# Mutating an antibody Fv against an unannotated bacterial protein

Target, possibly one domain of the protein (residues unprefixed): MKVVIDKERCMMAGECCYNHPWLFAFGEDDYPEVLVSELTTEQQRKEARQSIQVCPSGAISIIE

Starting Fv (heavy chain H:, light chain L:, each numbered sequentially): VH: EVQLQQPGPVLVKPGASVRMSCKASGYTFTDYLINWVKQSHGKSLEWIGIIGIKKGNTKYNQKFKGKATLTVDTSSSTAYMELNSLTSEDSAVYYCTRFAIYDGSARVIDYWGQGTSVTVSS VL: DVVLTQTPLSLPVNIGDQASISCKSTKSLSSGGVVAFLDWYLQKPGQSPQLLIYLVSKRFSGVPDRFSGSGSGTDFTLKISRVEAEDLGVYYCFQTHDGFTFGSGTKLEIK

This is the structural model for those sequences.
């Protein structure tokens, strides 16, 4: 399971970074970047699915 | 001391374009983003867009796509906004603002320029 | 688009009164029970807006403790425990959860 950010939809406000700092941090281009390449625990997967709701623009998605 | 310096009032004709500046001082310009905000007389504030300084990445309010263009010049610590095809509806005060990180990762508008008054008249 | 509606539009007060300003959102700003990205600004006469409160309830540096913010979901409130002359002006709420939008504004003025 991997988390992906669509930079065309992202508004750069940082709500995902604030609520899920283990998974997101601001990169050098001012967009959030994903810190974890593979989600390996059920708790990580559950929290990653919750992060989708933090961004109403639909910038956050999951590849199974 | 954080300052965002904007030019004084401008008068322009309908159909023209205007480019206004926002010169930053008192902080490291490339560490923060710049928003632009419109305030019409007797109306609430409207967000126009944001520009990240390091890469020049922009986002616009859908209402202002095609109307406003945001750019930066890092060598002079200056952000710019250009408004094209001006009409009387574009008469307003335009602010540049700094977008900074607080409480870990939250981006917040913390400082505002003085505003540039644009009047579009025939 | 998220619309932020403030009430009242105008709030006449005497110096020393408590003041309360409401900001109501057309959509919840608190997805998953987390703190809303909702801020408050004051625009004093003839000045640019200035930050008062961020993340619903956190006071910006230098803001007196007579200002407090609260709320969640769609309903947010700014309170001033004892109004001083320097508090007069127009108050705006601002959200960055779903787009970036300002509230309609509330003018705090002397009776």
């Amino acid at each position: 399971m991997k988390v992906v950010i669509d930079k065309e939809r992202c508004m750069m406000a940082g709500e995902c970074c604030y609520n899920h700092p283990w998974l997101f941090a601001f990169g050098e281009d001012d967009y959030p970047e994903v810190l974890v390449s593979e989600l390996t625990t059920e708790q990580q997967r559950k929290e990653a699915r919750q992060s989708i709701q933090v961004c109403p623009s639909g910038a956050i998605s999951i590849i199974e | 001391e954080v300052q965002l310096q904007q030019p004084g009032p401008v008068l322009v004709k309908p159909g023209a374009s205007v480019r206004m500046s926002c010169k930053a001082s008192g902080y490291t310009f490339t560490d923060y983003l710049i928003n632009w905000v419109k305030q019409s007389h007797g109306k609430s504030l409207e967000w126009i867009g944001i520009i990240g300084i390091k890469k020049g990445n922009t986002k616009y309010n859908q209402k202002f796509k095609g109307k406003a263009t945001l750019t930066v010049d890092t060598s002079s610590s200056t952000a710019y906004m250009e408004l094209n095809s001006l009409t009387s509806e574009d008469s307003a005060v335009y602010y540049c603002t700094r977008f900074a990180i607080y409480d870990g990762s939250a981006r917040v508008i913390d400082y505002w320029g003085q505003g540039t008054s644009v009047t579009v008249s025939s | 688009d998220v619309v932020l509606t403030q009430t009242p539009l105008s709030l006449p007060v005497n110096i020393g009164d408590q003041a309360s300003i409401s900001c109501k959102s057309t959509k919840s700003l608190s997805s998953g029970g987390v703190v809303a990205f909702l801020d408050w600004y004051l625009q004093k006469p003839g000045q640019s807006p200035q930050l008062l409160i961020y993340l619903v309830s956190k006071r910006f540096s230098g803001v007196p403790d007579r200002f407090s913010g609260s709320g969640s979901g769609t309903d947010f409130t700014l309170k001033i425990s004892r109004v001083e002359a320097e508090d007069l002006g127009v108050y705006y709420c601002f959200q960055t959860h779903d787009g970036f939008t300002f509230g309609s504004g509330t003018k705090l003025e002397i009776k």

All structures and binding outcomes here were predicted by computation, and none was measured in an assay.

## Round 1: L:F37Y

L:F37Y, in CDR-L1, ranked worse than the parent sequence. The phenylalanine had packed against G14, E15 and Y18. Tyrosine added a hydrogen bond to the G14 backbone but lost Y18, as did H:D103. The new bond probably did not repay the disturbance around Y18.

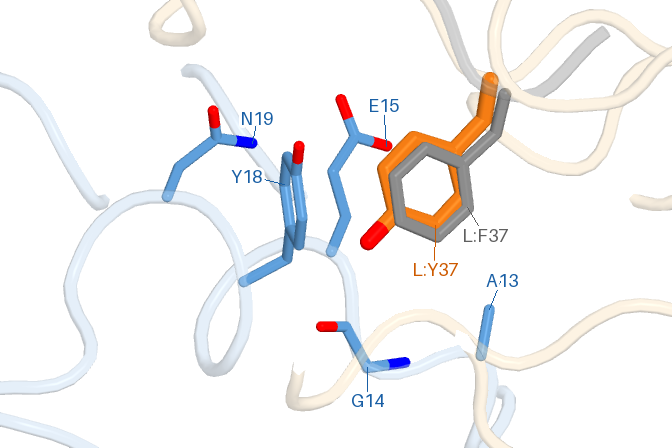
L:F37Y near G14, E15 and Y18, with the old side chain gray, the new one orange and target residues blue. Each close-up shows one of several predicted models, with close polar atoms joined by dashes; a bond that most other predictions lack is treated as absent in the text.

## Round 2: L:V34Q

The CDR-L1 mutation L:V34Q left the score essentially unchanged and was not kept. Glutamine rested against N19 as valine had, its amide finding no new partner, while H:D103 lost its contacts with Y18.

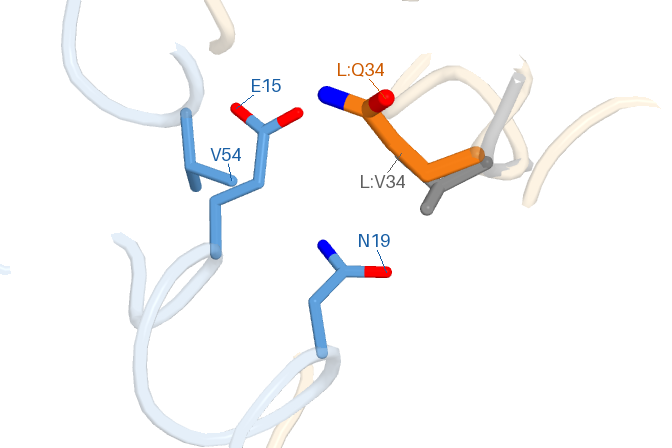
L:V34Q with E15, N19 and V54.

## Round 3: L:H97R

L:H97R, in CDR-L3, was predicted to impair binding. Histidine had hydrogen-bonded to E15 and packed against E15 and P56. Arginine kept the packing, formed a salt bridge with E15, and reached the backbone of Q53 and V54. These richer contacts do not explain the decline.

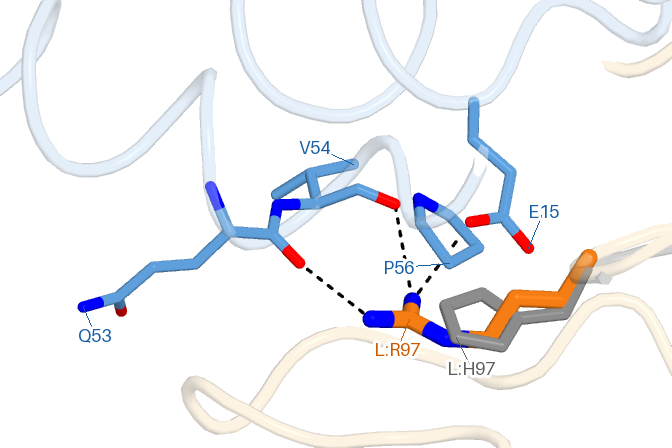
L:H97R with E15, Q53, V54 and P56.

## Round 4: H:K55P

With H:K55P in CDR-H2, the design ranked far worse. Lysine had lain against the acidic D29, and the variant could not be reliably placed on the target. Proline removes a positive charge and constrains the backbone, either of which may have unsettled this loop.

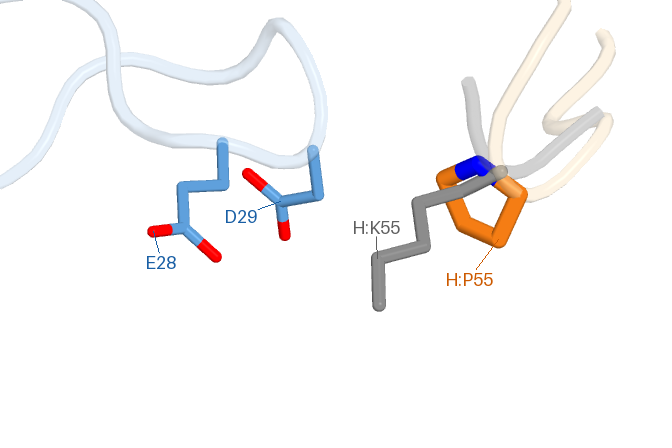
H:K55P with E28 and D29.

## Round 5: H:R107I and L:D98A

Together, H:R107I and L:D98A were far inferior by the score, and no dependable complex emerged. In CDR-H3, the arginine had formed a salt bridge with D30, hydrogen-bonded to the backbone of M12, A13 and D30, and packed against F26. L:D98, in CDR-L3, had only touched P56. Losing arginine's polar network seemed the likelier cause, though the pair could not establish that.

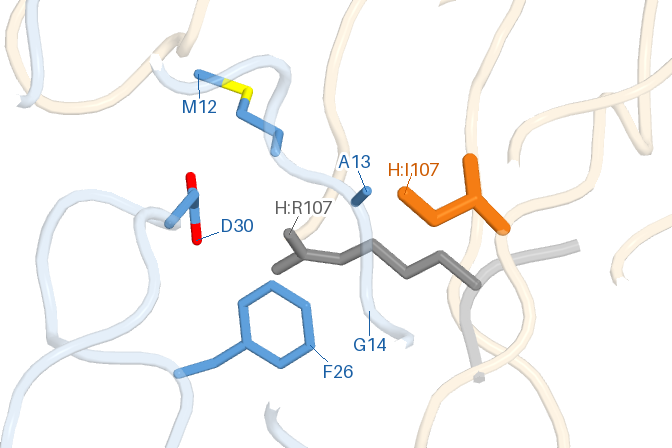
H:R107I with M12, A13, F26 and D30.

## Round 6: L:F37W and L:F100L

Combining L:F37W with L:F100L was predicted to impair binding severely, leaving the binding mode uncertain. L:F37 had contacted G14, E15 and Y18, while L:F100, in CDR-L3, had covered M11 and A13. Tryptophan may have crowded the first site, or leucine underfilled the second.

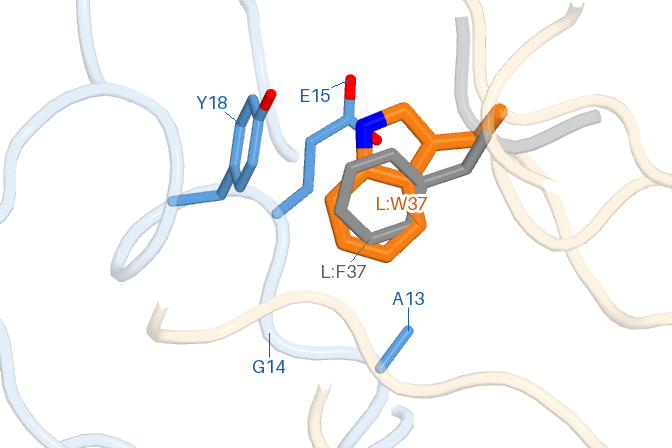
L:F37W with G14, E15 and Y18.

## Round 7: H:K59D and H:R107Q

The pair H:K59D and H:R107Q ranked far below the parent sequence and yielded no trustworthy model. H:K59, in CDR-H2, had hydrogen-bonded to the backbone of K7, E8 and C10 and packed against Y31. Aspartate is shorter and cannot donate such bonds, while glutamine cannot form arginine's salt bridge with D30. Either change could have been responsible.

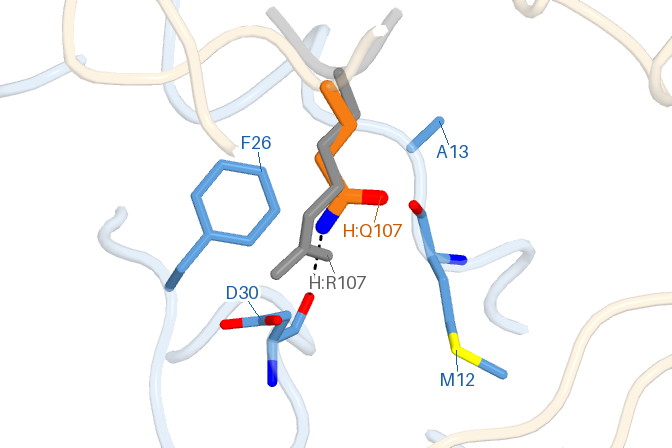
H:R107Q with M12, F26 and D30.

## Round 8: L:F100Y

L:F100Y was predicted to improve binding and entered the parent sequence. Phenylalanine had simply packed against M11 and A13. Tyrosine stayed on M11 and hydrogen-bonded to the backbone of both, while H:K59 also reached M11 and H:R107 gave up its backbone bond to A13. The hydroxyl probably helped by satisfying exposed backbone groups without sacrificing the ring.

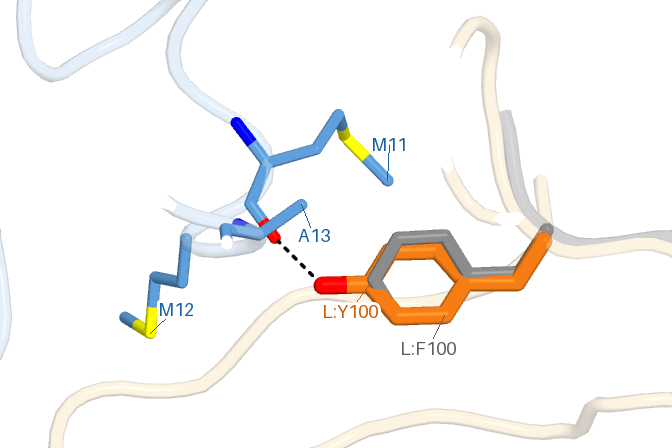
L:F100Y with M11, M12 and A13.

## Round 9: H:R107V

On its own, H:R107V was far inferior by the score, and its placement on the target was unreliable. Short, nonpolar valine could reproduce neither the D30 salt bridge nor arginine's side-chain hydrogen bonds. This isolated the importance of H:R107, and suggested that its loss could have sufficed in rounds 5 and 7.

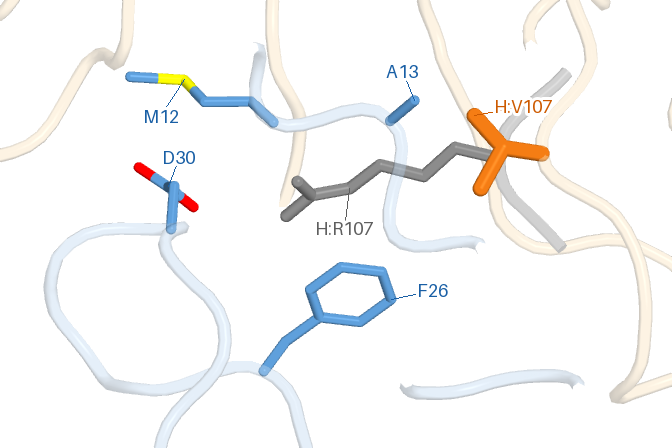
H:R107V laid onto the parent's pose, with M12, A13, F26 and D30.

## Round 10: H:I101K

The CDR-H3 mutation H:I101K ranked better and was carried forward. Lysine packed against F26 as isoleucine had. Elsewhere, H:I50 gained M12, H:D103 regained its packing against Y18, and H:S105 hydrogen-bonded to the C17 backbone, although a few other contacts lapsed. A positive charge may suit this acidic target, but the lysine formed no salt bridge, so the gain may have been indirect.

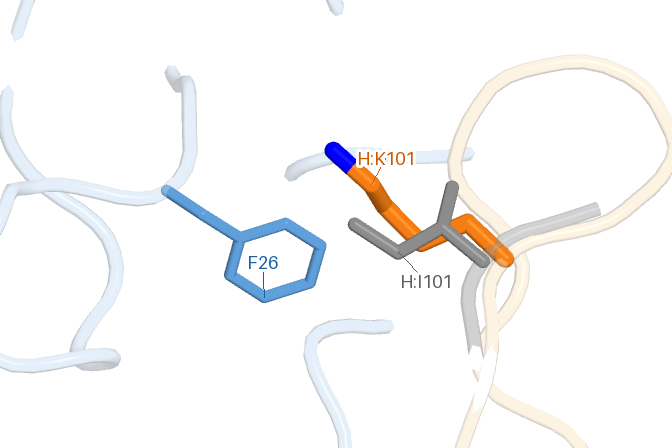
H:I101K with F26.

## Round 11: L:V34Y and L:L38F

L:V34Y and L:L38F, both in CDR-L1, were jointly superior by the score and joined the parent sequence. Where valine had reached only N19, tyrosine packed against N19, H20, Q53 and V54 and hydrogen-bonded to H20. H:K54 also gained E28. Neither leucine nor phenylalanine at L:38 touched the target consistently. The broad ring contact was a plausible explanation, but neither mutation was tested alone.

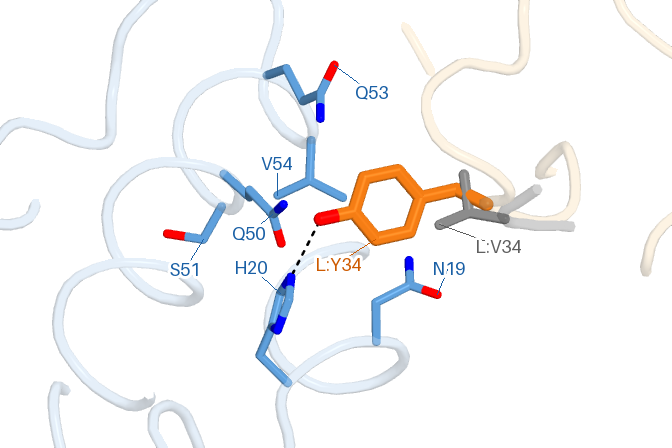
L:V34Y with N19, H20, Q53 and V54.

## Round 12: L:Y100L

L:Y100L was predicted to impair binding greatly. Leucine still touched M11 but lost the hydrogen bonds to the M11 and A13 backbone. H:F99 and H:R107 gained contacts with A13, while H:I50 lost M12, H:K54 lost E28 and H:K59 lost M11. Taken with round 8, this suggested that hydrophobic contact alone was insufficient here.

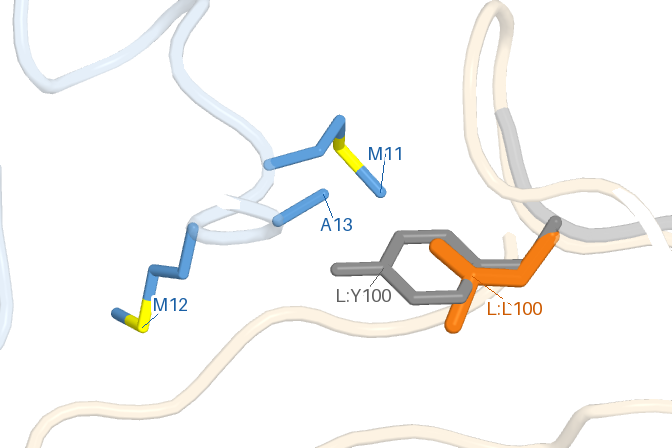
L:Y100L with M11, M12 and A13.

## Round 13: H:S105R and L:F37L

The design carrying H:S105R and L:F37L ranked far worse. In CDR-H3, arginine packed against C17, Y18 and P21 but lacked serine's hydrogen bonds to the C17 and Y18 backbone. Leucine kept E15 and traded Y18 for A13, and H:D103 lost its bond to Y18. As in round 1, a weaker hold on Y18 may have mattered, though the two mutations' effects could not be separated.

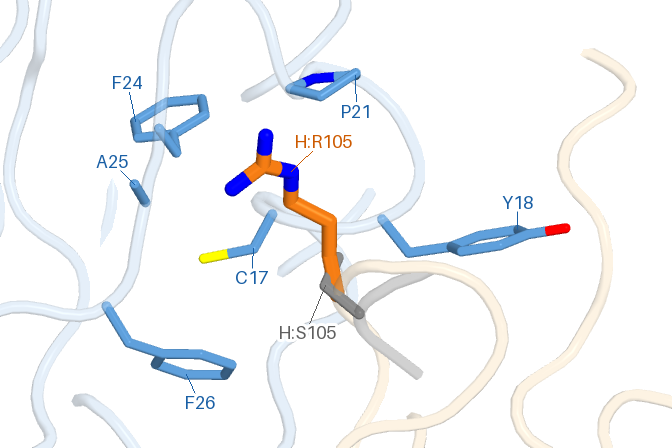
H:S105R with C17, Y18, P21 and F26.

## Round 14: L:Y34L and L:H97R

L:Y34L with L:H97R was inferior by the score. Leucine retained only N19, giving up tyrosine's contacts with H20, Q53 and V54. Arginine again replaced histidine's hydrogen bond to E15 with a salt bridge and reached Q53 and V54. Because L:H97R had already ranked worse alone, the cost of removing the tyrosine remained unclear.

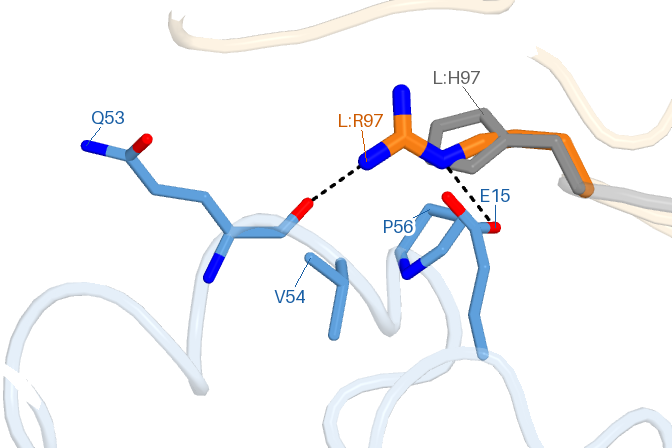
L:H97R with E15, Q53, V54 and P56.

## Round 15: H:S105D

H:S105D ranked about level with the parent sequence, which was retained. Aspartate kept C17 and added F26, but lost serine's hydrogen bonds to the C17 and Y18 backbone. Those bonds therefore appeared dispensable, making their loss alone an unlikely explanation for round 13.

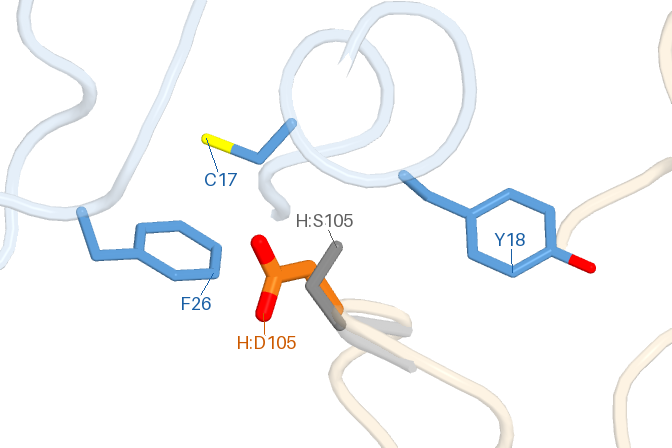
H:S105D with C17, Y18 and F26.

## Round 16: L:H97W

Predicted binding was impaired by L:H97W. Tryptophan packed against E15, V54 and P56, but its hydrogen bond to E15 involved backbone, and H:S105 lost its bonds to C17 and Y18. Since arginine also ranked worse here, histidine's compact size may fit better than a larger side chain.

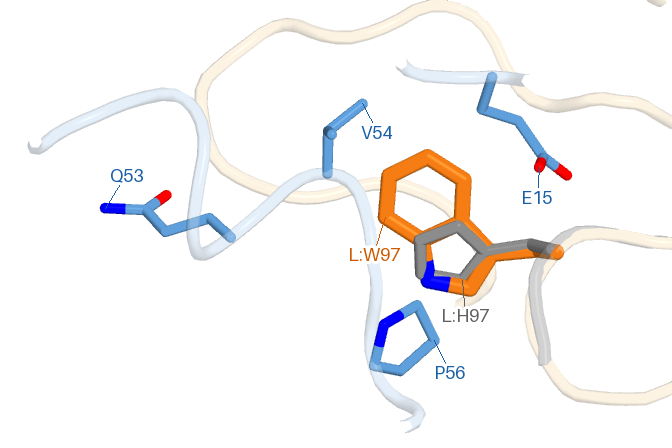
L:H97W with E15, Q53, V54 and P56.

## The best design

The round 11 design, carrying H:I101K, L:V34Y, L:L38F and L:F100Y, ranked far better than the start and had a confidently predicted interface.

Its sequence: VH: EVQLQQPGPVLVKPGASVRMSCKASGYTFTDYLINWVKQSHGKSLEWIGIIGIKKGNTKYNQKFKGKATLTVDTSSSTAYMELNSLTSEDSAVYYCTRFAKYDGSARVIDYWGQGTSVTVSS VL: DVVLTQTPLSLPVNIGDQASISCKSTKSLSSGGYVAFFDWYLQKPGQSPQLLIYLVSKRFSGVPDRFSGSGSGTDFTLKISRVEAEDLGVYYCFQTHDGYTFGSGTKLEIK

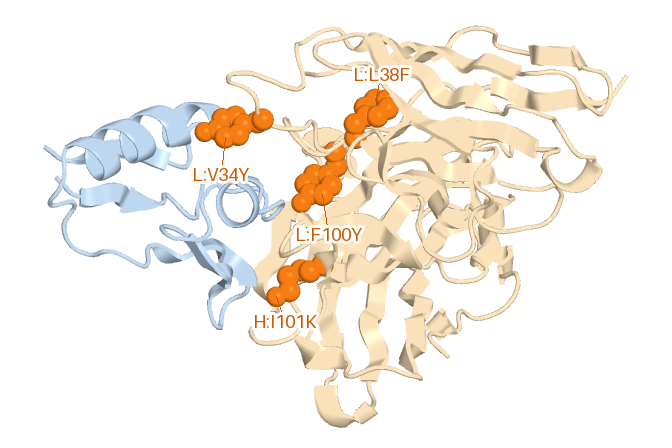
The whole final complex, with the target pale blue, the binder pale orange and the side chains that differ from the start as orange spheres.

## What this target wants

The predictions favored hydrogen bonds to the target's exposed loop backbone, backed by packing. Arginine at H:107 bonded to M12 and D30 and lay against F26, although its salt bridge was absent from the final model. Tyrosine at L:100 bonded to M11 and A13. Lysine at H:59 bonded to K7, E8 and C10, but was never mutated alone.

Around these anchors, the models preferred lysine at H:55 beside D29 and at H:101 on F26, phenylalanine at L:37 against E15 and Y18, and histidine at L:97 beside E15 and P56. Tyrosine at L:34, spanning N19, H20, Q53 and V54, was favored in company with L:F38. H:105 accepted serine or aspartate.

The predictions argued against replacing H:R107, putting proline at H:55 or leucine at L:100, and enlarging L:F37 or L:H97. Extra contacts, even a new salt bridge, did not reliably improve predicted binding.